# Interface substitutions in a minibinder against an ArsR-type helix-turn-helix protein

## The starting design and its site

The starting design is a 73-residue minibinder that lays a four-stranded sheet against a bacterial HTH arsR-type domain-containing protein. All structures and effects reported here are computed predictions, not measurements.

Target sequence: MRRVVHPSVDQISLAGVLSALGDPIRLEIVKVLSDGQEHVQPDFVVPVGQSTLSHHMKTLRGAGVVFSRPEGTRCFVSLRAELEQLFPGLLDVVLRSTRPSAAERA

Starting binder sequence: MVEIRLVDIFRDGDDTYVHVYLPEYDASMYVTFYEGSSDPYEYYWYSPDESALEDLDIEEVIKQVFELVKAAQ

Co-folded model of the target and the binder:
């Protein structure tokens, strides 16, 4: 079994993060992860097939936005902790900008 | 020998993302193939009972998945 590879902290750039967040599906993934919990791929209900979702997850991982933790043959996904350290408040602003009416009413 | 159902495929350049389902195990397998790479694939599973998966020959399953993907084109 192959280990999941993540960029080192000094390879994470603002442009790479913003590029990875510039997609409606990837924004929805990040919204789910914003609860601060670990998730598995079947937890994400998005209007694309699961193989397309796998591609989006790899894109987010490669940009340093998500962290994939293999455990046995499963993979648990969460927001990468270093993202808030590198870019304080960035994700909060992005998420508020994507769904303000739904989040405000809950 | 093991029944594998191809659920969907997404191709991005040389990378192919695959979702298959193994009904005998109620298990989803997510595989990525890196065509033209010396490091040919990665995968992970989701199943209610992962202990049942331990008797699978993963290399043989991956070969079957690869052939399903080739046949889907």
């Amino acid at each position: 079994m192959r280990r999941v590879v993540h960029p080192s902290v000094d390879q994470i750039s603002l442009a790479g993060v913003l590029s990875a967040l510039g997609d409606p599906i990837r924004l929805e993934i990040v919204k789910v992860l914003s609860d601060g919990q670990e998730h598995v791929q079947p937890d994400f209900v998005v209007p694309v097939g699961q193989s397309t979702l796998s591609h989006h997850m790899k894109t987010l991982r490669g940009a340093g936005v998500v962290f994939s933790r293999p455990e046995g043959t499963r993979c648990f996904v969460s927001l990468r902790a270093e993202l808030e350290q590198l870019f304080p408040g960035l994700l909060d602003v992005v998420l508020r900008s994507t769904r303000p009416s739904a989040a405000e009413r809950a | 020998m093991v029944e594998i159902r191809l659920v969907d495929i997404f191709r991005d350049g040389d990378d192919t993302y695959v979702h298959v389902y193994l009904p005998e195990y109620d298990a989803s397998m997510y595989v990525t193939f890196y065509e033209g790479s010396s490091d040919p694939y990665e995968y992970y599973w989701y199943s209610p009972d992962e202990s049942a998966l331990e008797d699978l020959d993963i290399e043989e399953v991956i070969k079957q998945v690869f052939e399903l993907v080739k046949a889907a084109q």

The binder's first two strands face the target helix that carries Ser51, His55 and Lys58. The third strand reaches target Gln41, Gln50 and Lys58, while the fourth pairs with the backbone of target Thr73. Binder Asp15, Asp39, Glu42 and Glu50 form salt bridges with target Lys58, Arg2, Arg61 and Arg74, respectively. Each variant below makes one substitution in the incumbent, the best design so far, and is compared with it.

## The face and edge of the sheet

Y30L replaces a third-strand tyrosine that rests against target Gln41 and Gln50. Predicted affinity is much higher, and the variant becomes the incumbent. Leu30 keeps only the Gln41 contact, while binder Tyr44 leaves target Gln41 and binder Tyr34 leaves target Lys58; Tyr44 also gains target Arg74. A smaller side chain may let the sheet settle more comfortably, though the contacts alone do not explain so large a gain.

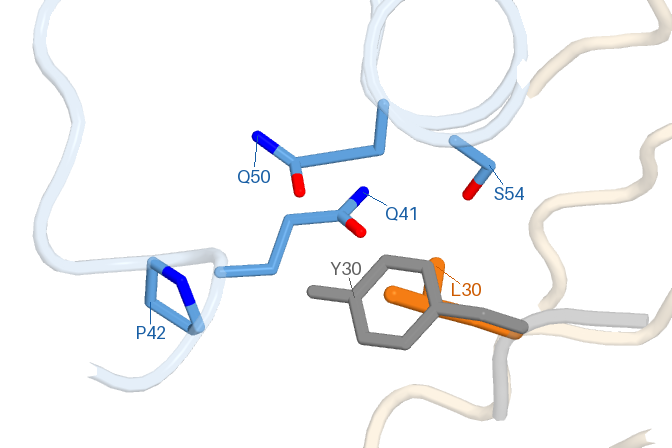
Y30L beside target Gln41, Pro42, Gln50 and Ser54, with the old side chain in gray, the new one in orange and target residues in blue. These views use one predicted model apiece and draw its polar contacts as dashes; the text follows the consensus of the predictions, so the two can differ.

On the second strand, Y17D removes a ring that lies across target Ser51, Ser54, His55 and Lys58. The variant ranks worse. Asp17 still touches the first three and forms a salt bridge with Lys58, which suggests that a charge pair cannot make up for the ring's broad coverage of the helix.

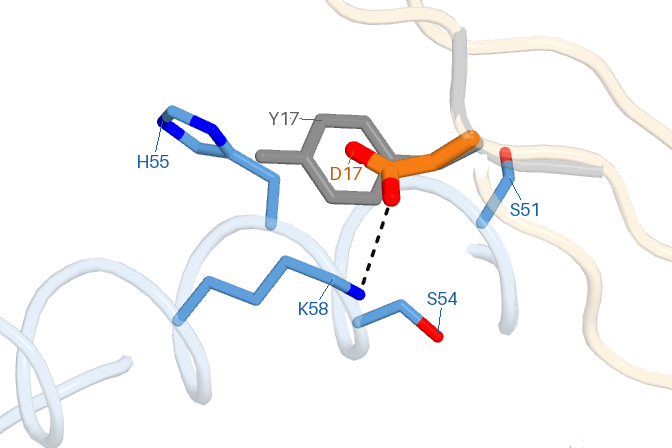
Y17D with target Ser51, Ser54, His55 and Lys58.

W45A shortens a fourth-strand residue that meets target Thr73 through both packing and a backbone hydrogen bond. The substitution is predicted to be beneficial and is carried forward. Ala45 preserves the backbone bond, binder Tyr44 now touches target Thr73, and binder Tyr34 returns to target Lys58. The useful part of this position appears to be its main chain, and the indole may hinder the fit nearby.

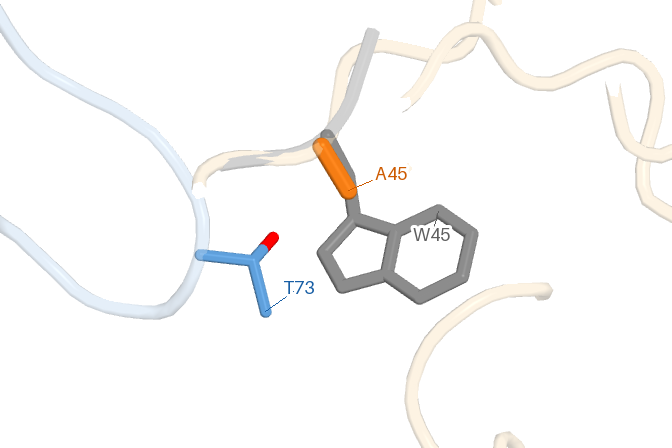
W45A next to target Thr73.

## Contacts with the target helix and Arg74

D15F exchanges the second-strand aspartate that pairs with target Lys58 for an aromatic residue. The effect is predicted to be neutral, so the incumbent stands. Phe15 lies against the lysine, binder Tyr34 loses it, and binder Tyr41 gains contacts with target Arg3 and Lys58. The new packing may offset the lost salt bridge.

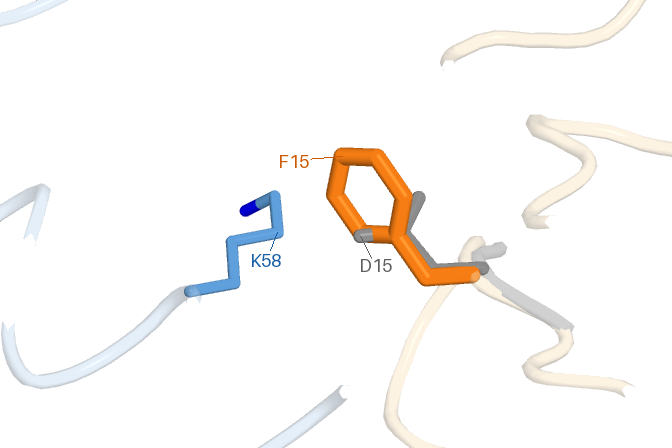
D15F next to target Lys58.

In the binder's first helix, E50N alters a glutamate that touches target Arg74 and forms a salt bridge with it. Predicted affinity hardly changes, and Glu50 stays. Asn50 remains against the arginine and hydrogen-bonds to it, apparently an adequate replacement for the charge pair.

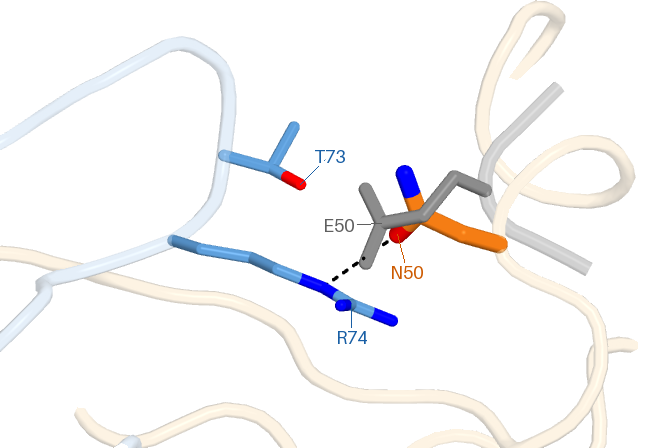
E50N with target Thr73 and Arg74.

D8L replaces a first-strand aspartate that hydrogen-bonds to the backbone and side chain of target Ser51. It is predicted to impair binding severely. The variant cannot be placed reliably on the target, so its contacts are unknown. Leucine is similar in shape to aspartate but its side chain accepts no hydrogen bonds, so the loss of a polar anchor is the likely cause.

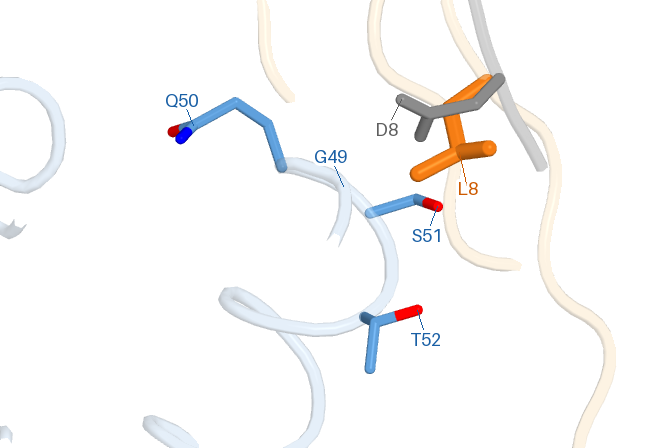
D8L superimposed on the incumbent's pose, with target Gly49, Gln50, Ser51 and Thr52.

Y34E puts an acid in place of the third-strand tyrosine that leans on target Lys58. Predicted affinity is lower. Glu34 forms salt bridges with target Arg3 and Lys58, and binder Tyr41 engages target Arg3 and Val5, but binder Tyr44 loses target Pro70 and Thr73. As at binder position 17, the new charge pairing may not repay the loss of a ring and the cost of partly desolvating a carboxylate.

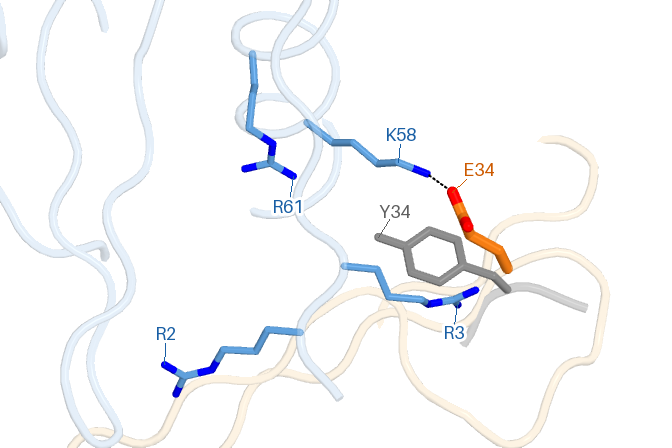
Y34E among target Arg2, Arg3, Lys58 and Arg61.

## The outer strands

Y44S trims a fourth-strand tyrosine that contacts target Pro70, Thr73, Arg74 and Cys75. This is expected to help, and the variant takes over as incumbent. Ser44 touches only Arg74, but the preceding binder loop gains ground: Asp39 and Tyr41 hydrogen-bond to the backbone of target Met1, and Pro40 meets target Arg3. The salt bridge from binder Asp15 to target Lys58 is lost. Removing the ring plausibly makes room for the target's N-terminus to lie along the binder.

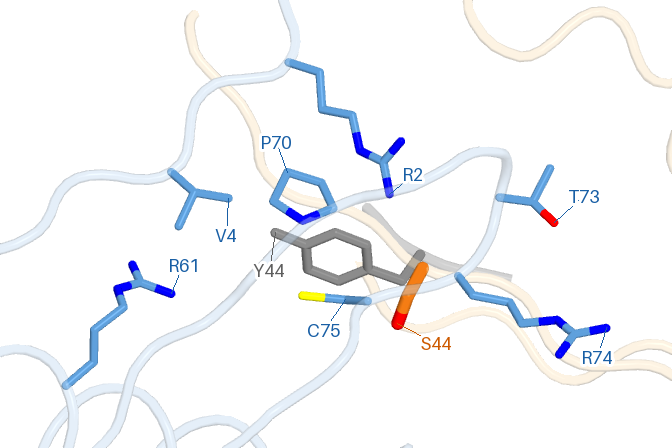
Y44S with target Arg2, Val4, Arg61, Pro70, Thr73, Arg74 and Cys75.

On the first strand, F10A removes a ring that covers target Ser51, Thr52 and His55, from a residue whose backbone also hydrogen-bonds to Ser51. The variant ranks about level with the incumbent and is not retained. Ala10 keeps only packing against Ser51, so the other contacts seem to contribute little.

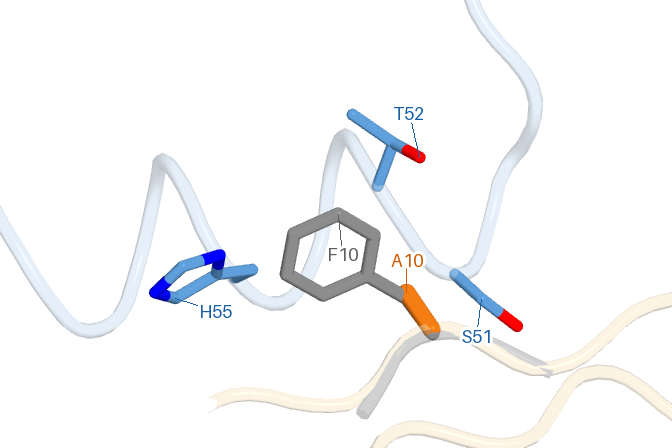
F10A with target Ser51, Thr52 and His55.

F10L swaps the same ring, with its contacts to target Ser51, Thr52 and His55, for a branched aliphatic side chain. This too is predicted to be neutral, and Phe10 remains. Leu10 reaches Ser51 and His55 without the backbone bond. Together with the alanine variant, it suggests a position tolerant of side-chain size.

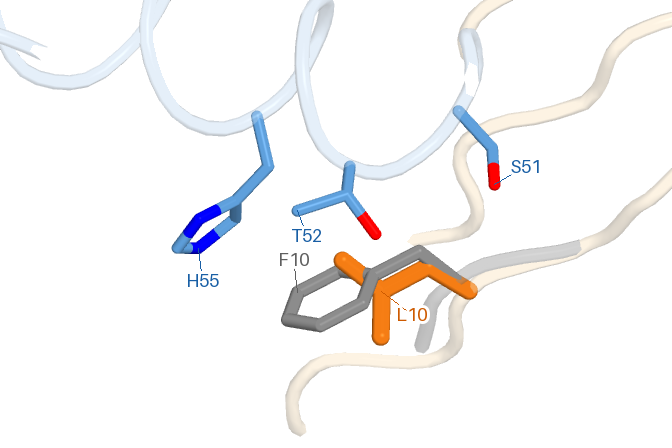
F10L with target Ser51, Thr52 and His55.

D8L is now made in the incumbent that carries Ser44, where binder Asp8 still hydrogen-bonds to target Ser51. The substitution is again predicted to be strongly deleterious. No dependable binding mode emerges, implying that the added contacts at the target's N-terminus cannot stand in for the aspartate.

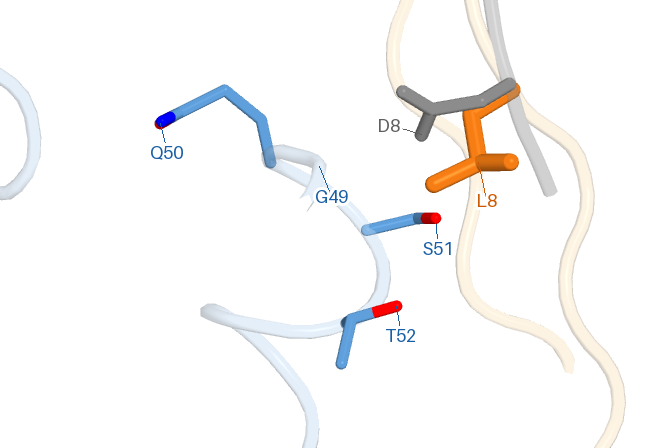
D8L overlaid on the pose of the Ser44 incumbent, with target Gly49, Gln50, Ser51 and Thr52.

## The target's N-terminus and the flanks of the sheet

Y43M changes a fourth-strand tyrosine that lies against target Arg2 and Thr73 and hydrogen-bonds to Arg2 through its backbone. It is expected neither to help nor to hurt, and the tyrosine is kept. Met43 gives up Thr73 but preserves both interactions with Arg2, which evidently need no aromatic ring.

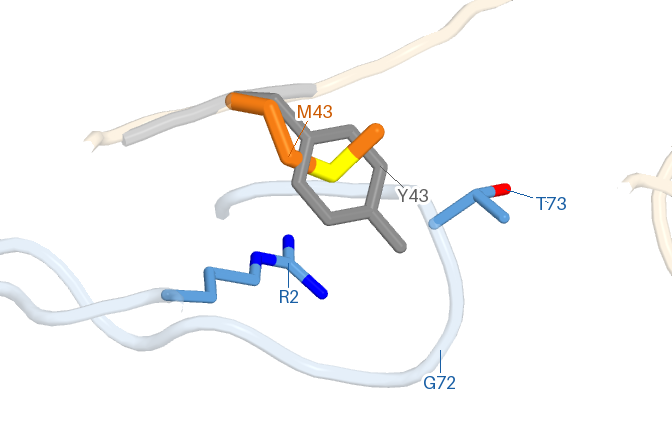
Y43M with target Arg2, Gly72 and Thr73.

In the adjoining binder loop, Y41H replaces a tyrosine that touches target Met1 and Arg2 and pairs, backbone to backbone, with target Met1 and Arg3. Predicted affinity is far lower. The variant's position on the target is too uncertain to assign contacts. Histidine could make the same main-chain bonds, so the larger, less polar tyrosine ring may be what holds this segment in place.

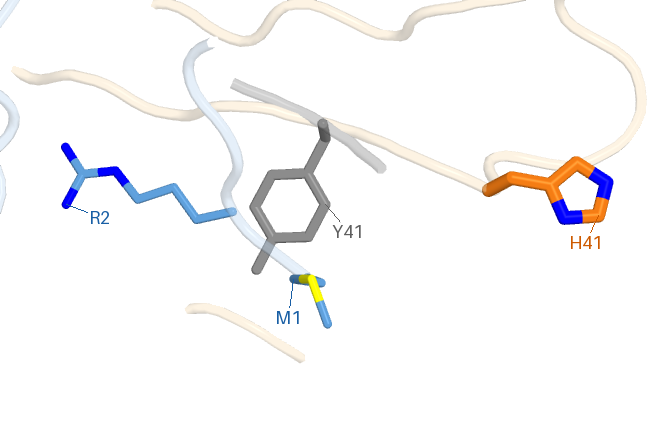
Y41H superimposed on the incumbent's pose, with target Met1 and Arg2.

I9L alters a first-strand isoleucine that only grazes target Ser51. The ranking is essentially unchanged, as is the incumbent. Leu9 is equally peripheral, consistent with a conservative exchange at a position with little part in the interface.

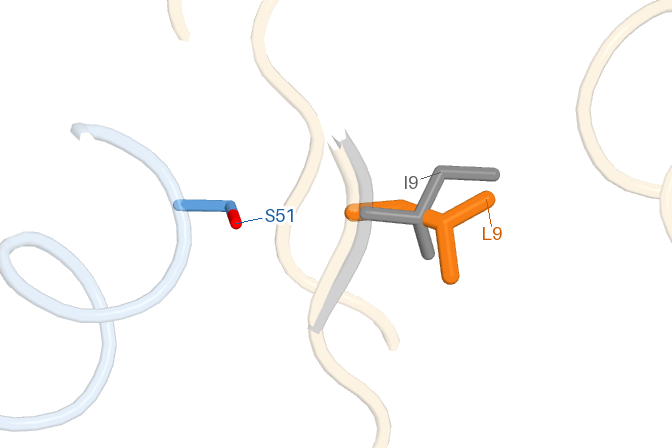
I9L near target Ser51.

E42L removes the charge from a fourth-strand glutamate that contacts target Val4 and forms a salt bridge with target Arg61. The variant ranks far worse. Leu42 keeps Val4 and adds target Pro70 and Cys75, but the bridge is gone, along with the binder loop's hydrogen bonds to target Met1 and the contact of binder Pro40 with target Arg3. Bonds gained from binder Asp15 to target Lys58 and from binder Tyr41 to target Val5 do not compensate. The Arg61 pairing probably helps to align this whole region.

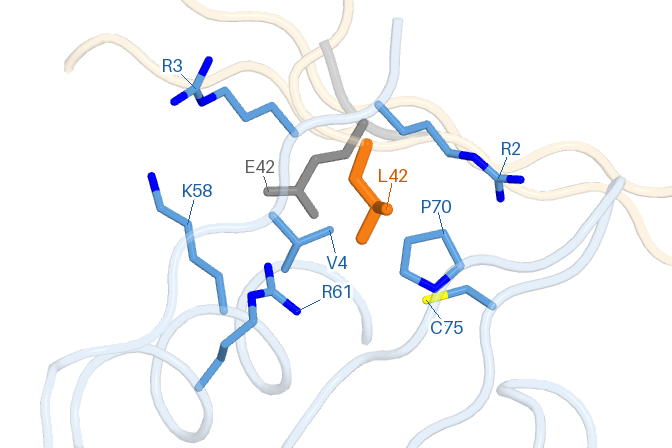
E42L among target Arg2, Arg3, Val4, Lys58, Arg61, Pro70 and Cys75.

## Polar groups near target Ser51 and Arg74

D8T substitutes a hydroxyl-bearing side chain for the aspartate that bonds to both the backbone and side chain of target Ser51. The change is expected to hurt. Thr8 retains the side-chain bond but loses the backbone one. The penalty is milder than with leucine, as would follow if threonine preserves part of the anchor.

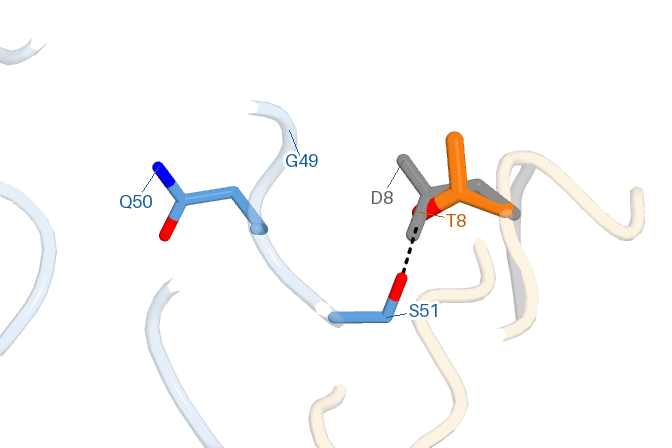
D8T with target Gly49, Gln50 and Ser51.

Y17F deletes the hydroxyl from the ring that spans target Ser51, Ser54, His55 and Lys58. Predicted binding is about the same, and Tyr17 stays. Phe17 keeps all of these contacts, and binder Asp15 regains its salt bridge with target Lys58. Set beside Y17D, this points to the ring as the useful feature.

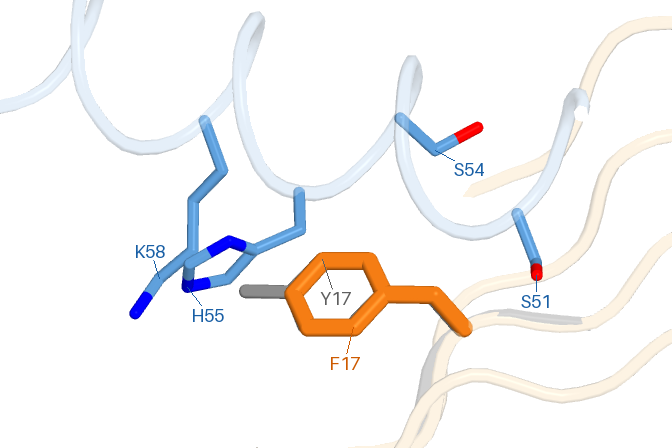
Y17F with target Ser51, Ser54, His55 and Lys58.

E50D shortens the glutamate that lies against target Arg74 and pairs with its charge. The substitution is predicted to be neutral and is not adopted. Asp50 keeps the salt bridge without the packing. Since asparagine is also tolerated, the arginine seems to accept a range of polar partners.

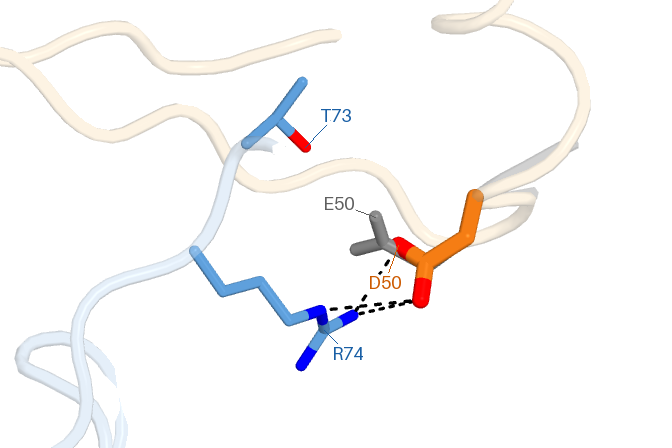
E50D with target Thr73 and Arg74.

## The interface as a whole

The best design of the series carries Y30L, W45A and Y44S. It ranks far better than the starting design, and its interface is predicted with confidence.

Final binder sequence: MVEIRLVDIFRDGDDTYVHVYLPEYDASMLVTFYEGSSDPYEYSAYSPDESALEDLDIEEVIKQVFELVKAAQ

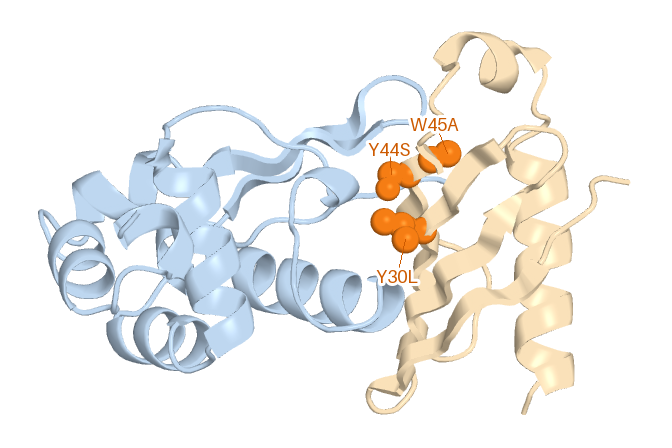
The final complex, with the target in pale blue, the binder in pale orange and side chains that differ from the start as orange spheres.

The predictions favor a binder that holds both the target's Ser51 helix and its N-terminal segment. At the helix, they call for an aspartate at binder position 8 to hydrogen-bond with target Ser51, an aromatic ring at 17, and tyrosine over glutamate at 34. Toward the N-terminus, they favor binder Tyr41 along target Met1 to Arg3, with binder Glu42 paired to target Arg61. Smaller side chains are preferred over the starting aromatics at binder positions 30, 44 and 45, with the backbone bond from 45 to target Thr73 preserved. Binder positions 9, 10, 15, 43 and 50 tolerate the substitutions examined.

The predictions disfavor leucine in place of the acids at binder positions 8 and 42, threonine at 8, histidine at 41, and trading the rings at 17 or 34 for acids, even where a new salt bridge results.